Engineer: The target is a bacterial SRPBCC family protein: MSRVIVKSSVFPAGVEAVWEKLQNLSSLQYVAAPFAAFEPADGRNDLIWSCGEIFRFRLRLFGLLSFGVHTIRIVTFDRETLTIYSNEGNPHVPVWNHRISLKPLGSNHTQYKDEVEIDAGWKTAFVCLWAKLFYAHRQRKWKKLLK

The starting nanobody, numbered sequentially along its chain, is: QVQLVESGGGLVQAGDSLRLSCAASGRTLSYPLMGWFRQALGKEREFVAVIITLDGNLYYTDSVKGRFTISRDNAKNTVYLQMNSLKPEDTAVYYCARELLPPRFSSAPRRDLDYWGQGTQVTVSS

A model of the two together, with the target as the first chain:
């Protein structure tokens, strides 16, 4: 059975600045480090996310543990609703559906939310615990990136 | 089905304190975000203070840090804004607002918060 986790915080930047950063692979790599490293499996550097494409990354945790190829399929990347939705997975976690949403709180602040649906069979509870820590880390890194 | 009602506004002198209250009526619901916004004459509505209820973290806009405190009383379904050391630039209509439960993955998220109060005027004279 899948479980959904939610993490939210307020970023010290307006929604347009946050949205601009979300378009770049380098933002993902920065906010995921050192918990997870995403290396493009097909050698594409300076990747820009695009709706309908599948992106493949070699995934390493803490620089040591290889978790195989993590796929990210962008389903929604919509500036009008301020929403990014992706279907993701890897051999250890086959279901990792991720929605990012933004709400402007004024010209200089944004509510940022990660919603993640996880199904890893019997490991789901353990993966959800790790994911809560991971997304809390990512949001702290986002706040640093946006200063 | 949820109504938010602000109270506690008024006219005060610079340096004074006010406490705003926002009571919610209706069924007890889960609100991932609760907070206060303000709109000064001729300006866009802006964030003042919010609670992210999932982890209890509090956020304040820069101009009110150290002077304003947001808090809540879950038993009374009420959110408070304690405003100390008020300045004329704090003059605005103050609104409370809440986000309803996170939307399901099949639903498009809204850009705005789900419930808003009618507003209460705070006027700070110099």

Analyst: Every structure and outcome here is a computed prediction, not a measurement.

Engineer: What does Pro109Ser, in the binder's CDR3, do to affinity?

Analyst: It raises predicted affinity, and this candidate becomes the current lead. Proline rests against target Thr83 and Ser101, while serine keeps only Thr83. Nearby, binder Ser106 and Ala108 gain backbone hydrogen bonds to target Arg99, and binder Ser107 trades its own for contact with target Tyr85. Removing the rigid proline may let the loop settle better.

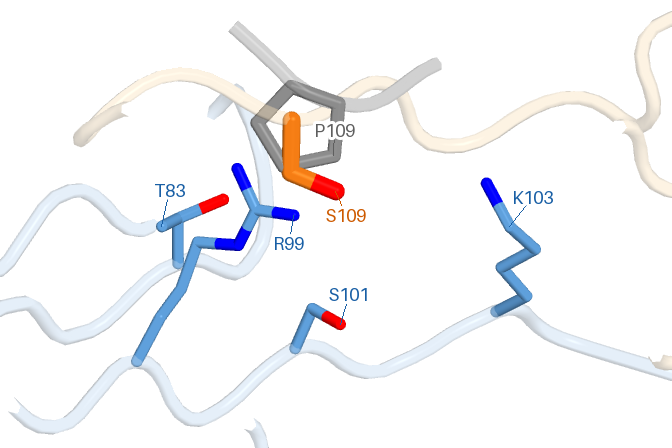
Pro109Ser is shown near target Thr83, Arg99 and Ser101, with the old side chain gray, the new one orange and target residues blue. Only one of the repeated predictions is pictured each time, with dashes for its possible hydrogen bonds; the text counts only contacts that most of the models share.

Engineer: Where does a candidate with Asp55Val, Tyr59Lys and Arg111His land relative to the current lead?

Analyst: Far below it, with no reliable binding mode predicted. In the lead's CDR2, Asp55 forms a salt bridge with target Lys7, and Tyr59 touches target Val10 and hydrogen-bonds to Lys143. CDR3's Arg111 lies against target Leu82. Losing the bridge and putting lysine near lysine could both hurt.

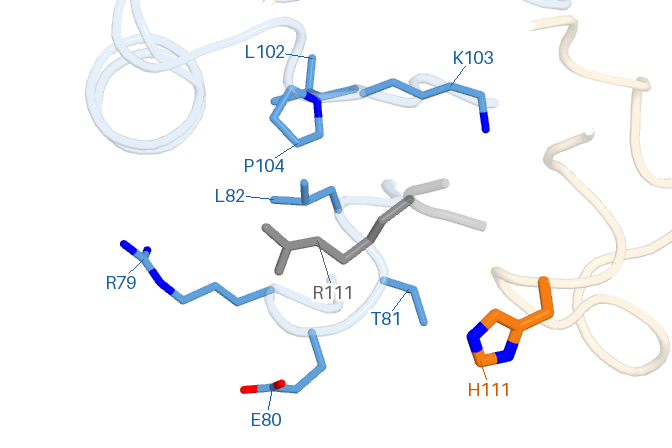
Arg111His is overlaid on the earlier pose, near target Glu80, Thr81 and Leu82.

Engineer: How should Ile52Phe, in CDR2, rank in binding?

Analyst: About level in the predictions, so it is not kept. Isoleucine touches target Ser8, and the larger ring also reaches Ser9, Val10 and Gln111. The wider contact brings no clear benefit here.

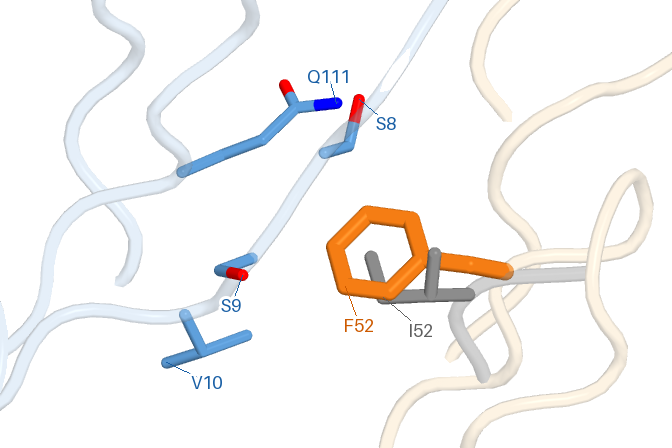
Ile52Phe is shown with target Ser8, Ser9, Val10 and Gln111.

Engineer: Could Tyr59Glu, Ser107Met and Ala108Ser weaken the interaction?

Analyst: Yes, they are predicted to weaken it greatly, leaving no dependable pose. Glutamate removes the ring that meets target Val10, and methionine may crowd target Tyr85. Binder position 108 bonds to target Arg99 through backbone, so its side chain may matter less.

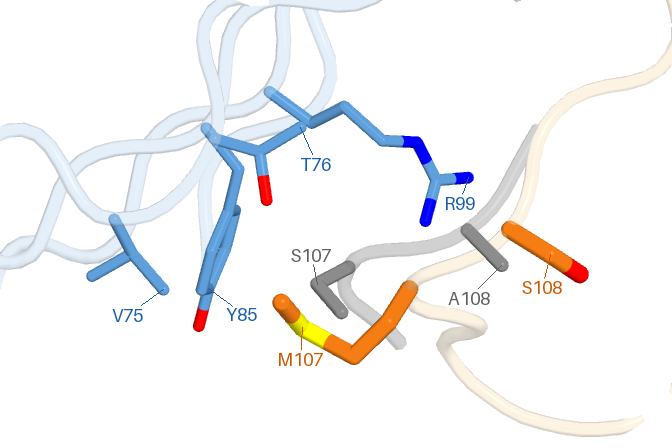
Ser107Met and Ala108Ser are shown near target Tyr85 and Arg99.

Engineer: Is Leu33Asp, in CDR1, harmful or helpful to the complex?

Analyst: Very harmful, by prediction, and the binder can no longer be placed with confidence. Leucine sits against target Gln111. Aspartate is shorter and charged, and probably costly to shield from water in a spot that suits a hydrophobic side chain.

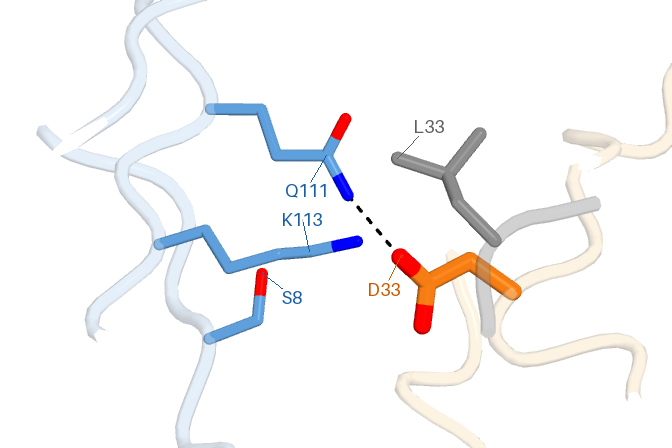
Leu33Asp is shown with target Ser8, Gln111 and Lys113.

Engineer: What does Ser109Asn do to affinity?

Analyst: It leaves predicted affinity about the same, so serine stays. Asparagine gives up target Thr83, touches Ser101, and hydrogen-bonds to Lys103 and the backbone of Thr81 and Leu102. Two polar residues do similarly with different partners, suggesting that freedom from proline matters more than any one contact.

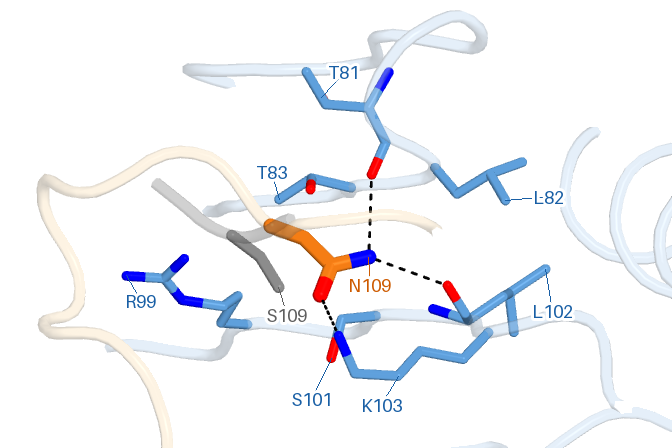
Ser109Asn is shown among target Thr81, Thr83, Ser101, Leu102 and Lys103.

Engineer: Where does Glu99His, in CDR3, land?

Analyst: Far below the current lead, without a trustworthy predicted pose. Glutamate lies against target Lys103, hydrogen-bonds to Gln111 and forms a salt bridge with Lys113. A mostly neutral histidine probably cannot replace a negative charge between two lysines.

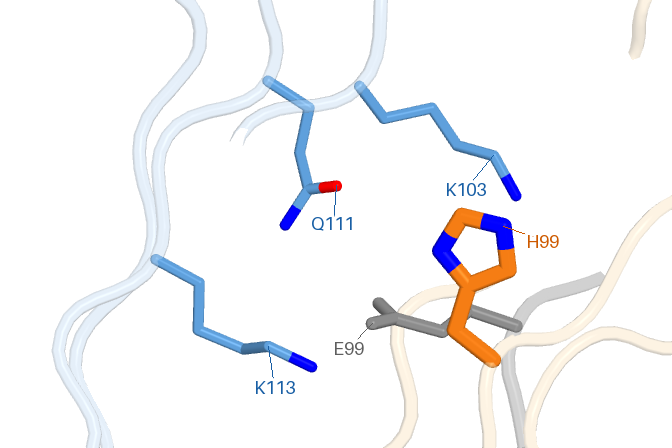
Glu99His is shown with target Lys103, Gln111 and Lys113.

Engineer: How should Ala108Ser rank on its own?

Analyst: Level with the current lead in predicted binding, and it is not carried forward. The backbone bond to target Arg99 survives. Binder Ser106 adds a hydrogen bond to that arginine, and binder Ser109 switches from packing against target Thr83 to hydrogen bonding. This suggests that Tyr59Glu, Ser107Met or both drive the loss when the three come together.

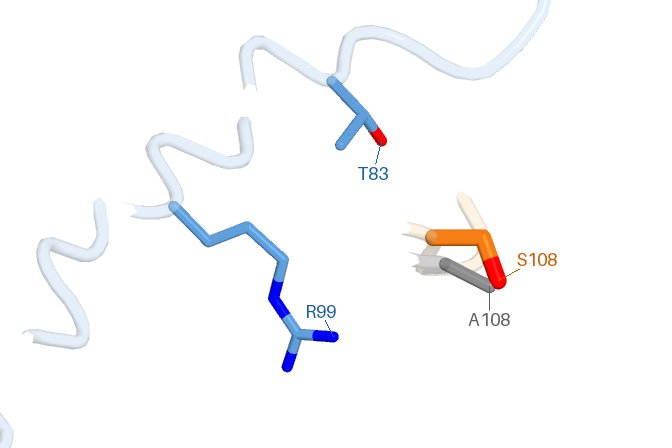
Ala108Ser is shown with target Thr83 and Arg99.

Engineer: Could Tyr59Leu, Ser107Lys and Arg111Val weaken the interaction?

Analyst: Yes, a large loss is expected, and no convincing complex emerges. Leucine cannot make tyrosine's hydrogen bond to target Lys143, lysine brings positive charge near target Arg99, and valine may fall short of target Leu82. Their effects cannot be separated.

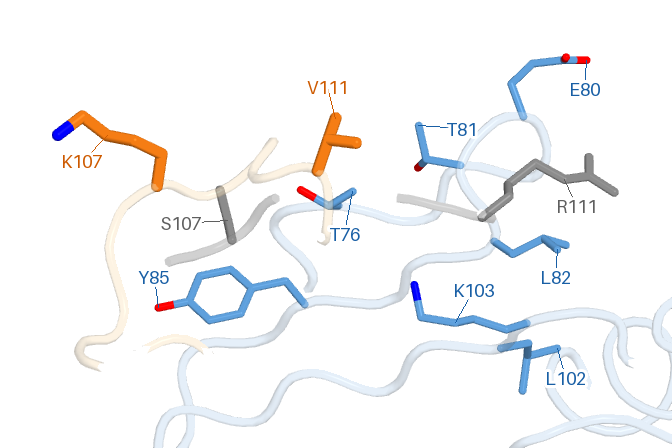
Arg111Val and Ser107Lys are overlaid on the earlier pose, near target Leu82 and Tyr85.

Engineer: Are Asp55Glu, Tyr59Trp and Phe105Ile harmful or helpful?

Analyst: Very harmful in the predictions, with the pose left uncertain. In the lead's CDR3, Phe105 nestles among target Val4, Tyr85, Asn97, Arg99, Glu115 and Glu117, a patch isoleucine may cover poorly. The other replacements keep the charge facing target Lys7 and an aromatic ring for Val10, but their extra size could also interfere.

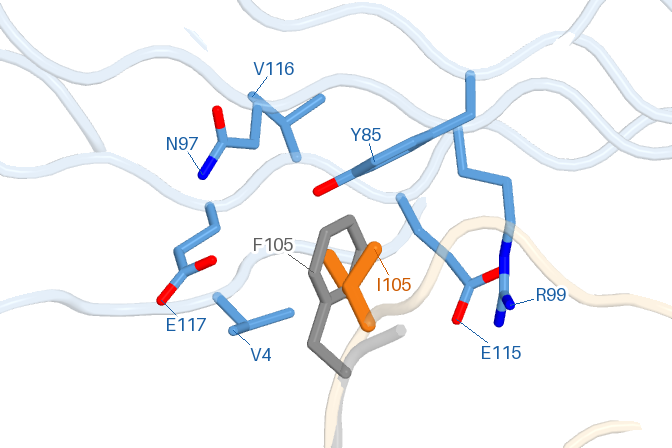
Phe105Ile is shown among target Tyr85, Asn97, Arg99, Glu115 and Glu117.

Engineer: What do Pro102Arg, Ser107Pro and Ser109Pro do to affinity?

Analyst: They sharply reduce predicted affinity. Binder Pro102 only grazes target Arg99, and arginine there finds no lasting partner. Binder Pro107 loses target Tyr85, Pro109 lies against target Thr83, Arg99 and Ser101, and binder Ala108 loses its backbone bond to Arg99. The new prolines may restrict the loop's shape unfavorably.

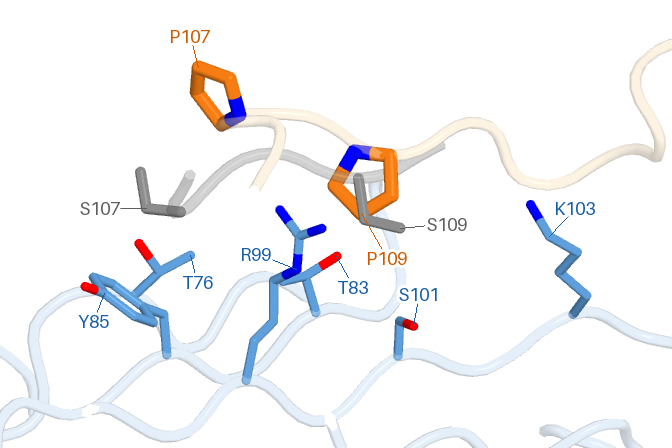
Ser109Pro and Ser107Pro are shown with target Thr83, Tyr85, Arg99 and Ser101.

Engineer: Where does the candidate with Leu54Ile, Tyr59Arg and Ser107Ala land?

Analyst: Far below the current lead, with no settled placement predicted. In the lead, Leu54 meets target Val6, Tyr59 meets target Val10 and Lys143, and Ser107 meets target Tyr85. Arginine could repel that lysine, though the other replacements may contribute.

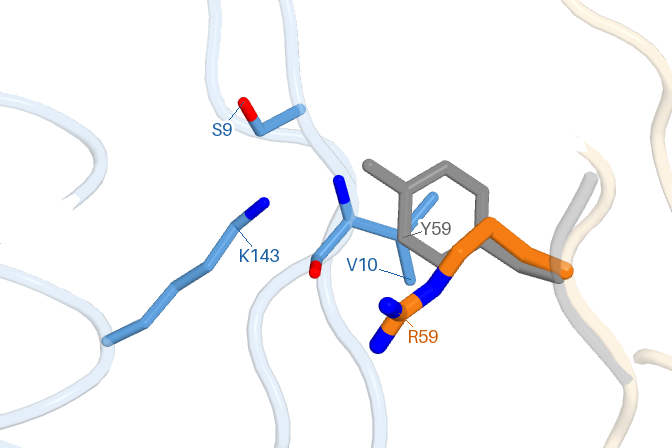
Tyr59Arg is overlaid on the earlier pose, near target Ser9, Val10 and Lys143.

Engineer: How should Pro32Asn, Ile52Phe and Leu100Ala rank together?

Analyst: Far higher in predicted binding, making this the current lead. In CDR1, Pro32 has no stable partner, whereas asparagine hydrogen-bonds to target Ser8. Binder Phe52 again spans target Ser8, Ser9, Val10 and Gln111, while position 100 makes no lasting contact either way. Binder Glu99 gains a salt bridge to target Lys103, though binder Arg110 loses its backbone bond there. Binder Leu101 and Phe47 reach target Val6 and Val10, respectively. Since Ile52Phe alone is neutral, the gain seems to need at least one of its companions.

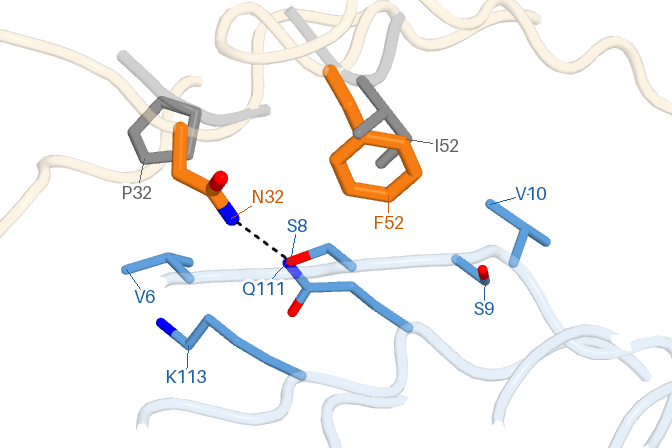
Ile52Phe and Pro32Asn are shown with target Ser8, Ser9, Val10 and Gln111.

Engineer: Could Tyr59Leu, Phe105Ser and Ala108Met weaken the interaction?

Analyst: Yes, the predicted weakening is severe, and no credible pose remains. The binder loses two rings, one against target Ser9 and Val10 and one in the patch around target Tyr85. Methionine also adds bulk near target Arg99. Any of these could matter.

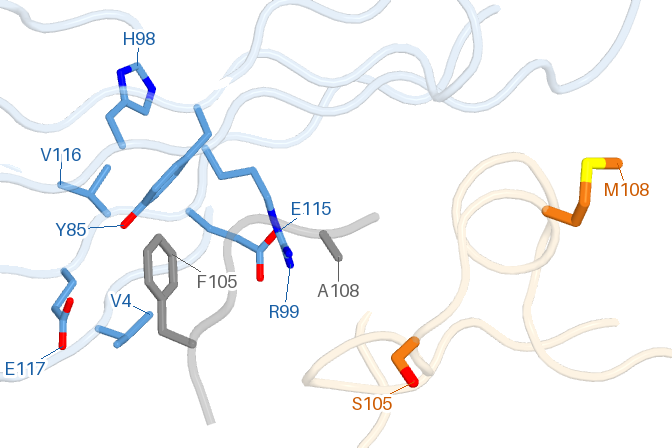
Phe105Ser and Ala108Met are overlaid on the earlier pose, near target Tyr85, Arg99 and Glu115.

Engineer: Are Tyr59Arg, Asp112Asn and Leu113Val harmful or helpful?

Analyst: Very harmful as modelled, with no reliable docking. In the lead's CDR3, Asp112 makes a backbone hydrogen bond to target Lys103, which binder Leu113 only brushes. Removing an acid there and adding arginine near target Lys143 may make the binder too positive for these lysines.

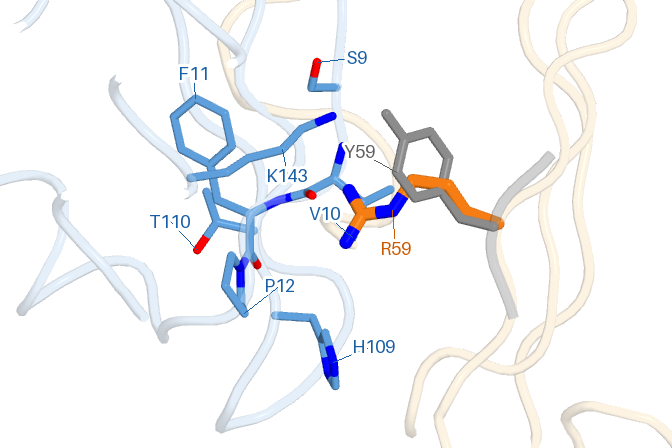
Tyr59Arg is overlaid on the earlier pose, beside target Ser9, Val10, Phe11 and Lys143.

Engineer: What do Ser107Ala, Ala108Met and Asp114Leu do to affinity?

Analyst: They reduce predicted affinity. Binder position 107 still touches target Tyr85, and position 114 still skims target Lys103. However, Met108 loses the backbone bond to target Arg99, binder Ser109 leaves target Thr83 and Arg99, and binder Arg111 loses its bond to target Arg79's backbone. Since serine is tolerated at 108, methionine's bulk is a plausible but unproven cause.

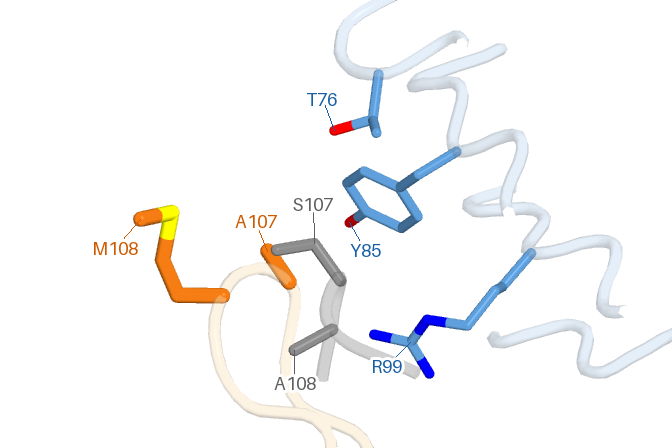
Ser107Ala and Ala108Met are shown with target Thr76, Tyr85 and Arg99.

Engineer: Where do Asp55Gln, Arg110Lys and Leu113Tyr land?

Analyst: Far below the current lead, and the predicted arrangement is unreliable. Binder Arg110 and Leu113 make only glancing contacts around target Lys103, while Asp55 pairs with target Lys7. Neutral glutamine cannot keep that salt bridge, which may explain part of the loss.

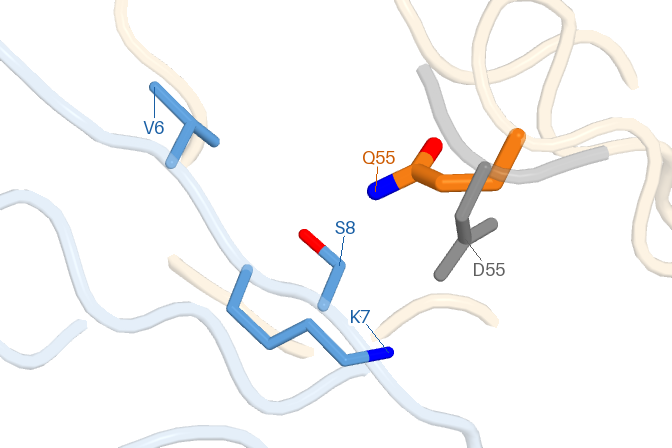
Asp55Gln is overlaid on the earlier pose, near target Val6, Lys7 and Ser8.

Engineer: How should Val50Phe, Phe52Thr and Ser106Glu rank?

Analyst: Far below the current lead in predicted binding, with no well-defined pose. Threonine removes the ring spanning target Ser8 to Val10, and a new ring at binder position 50, where valine hardly reaches Val10, does not rescue the candidate. Glutamate might also disturb the loop where binder Ser106 bonds to target Arg99.

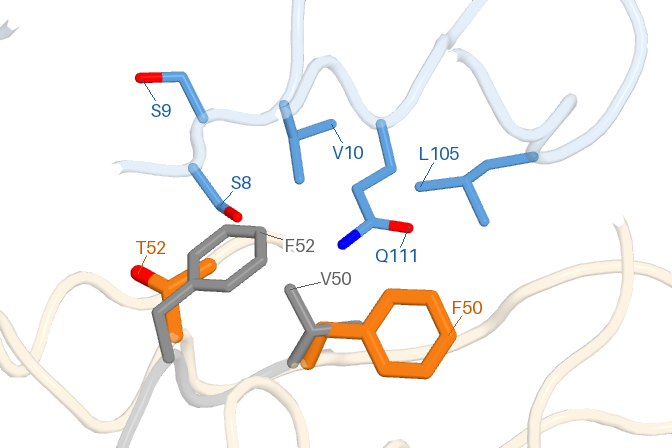
Phe52Thr and Val50Phe are shown with target Ser8, Val10, Leu105 and Gln111.

Engineer: Which design comes out best overall?

Analyst: The one carrying Pro32Asn, Ile52Phe, Leu100Ala and Pro109Ser. It has a confidently modelled interface and is predicted to bind far better than the start: QVQLVESGGGLVQAGDSLRLSCAASGRTLSYNLMGWFRQALGKEREFVAVIFTLDGNLYYTDSVKGRFTISRDNAKNTVYLQMNSLKPEDTAVYYCAREALPPRFSSASRRDLDYWGQGTQVTVSS

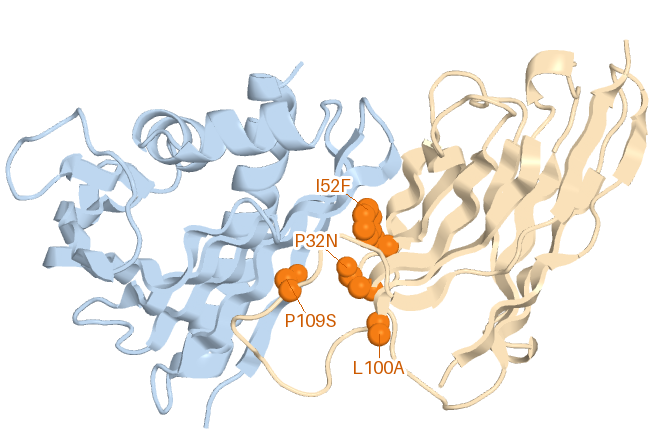
The final complex is shown with the target pale blue, the binder pale orange and side chains that differ from the start as orange spheres.

Engineer: What does this target want from a binder?

Analyst: The predictions favor an acid at binder position 99, between target Lys103 and Lys113, and a hydrophobic residue at 33, against target Gln111. Single replacements support both. The predictions also favor binder Asn32 and Phe52 near target Ser8, together with Ala100, as a set.

Evidence from combined replacements suggests keeping binder Asp55 for target Lys7, Tyr59 for target Val10 and Lys143, and Phe105 for the patch around target Tyr85. Framework Phe37 and Phe47 cover target Leu105, though neither is varied.

Along binder positions 106 to 109, the predictions favor small or modest polar side chains, or alanine at 108, preserving the backbone bonds with target Arg99. They argue against proline or bulk in that stretch, removing acids that face target lysines, and assuming that more contacts alone raise predicted affinity.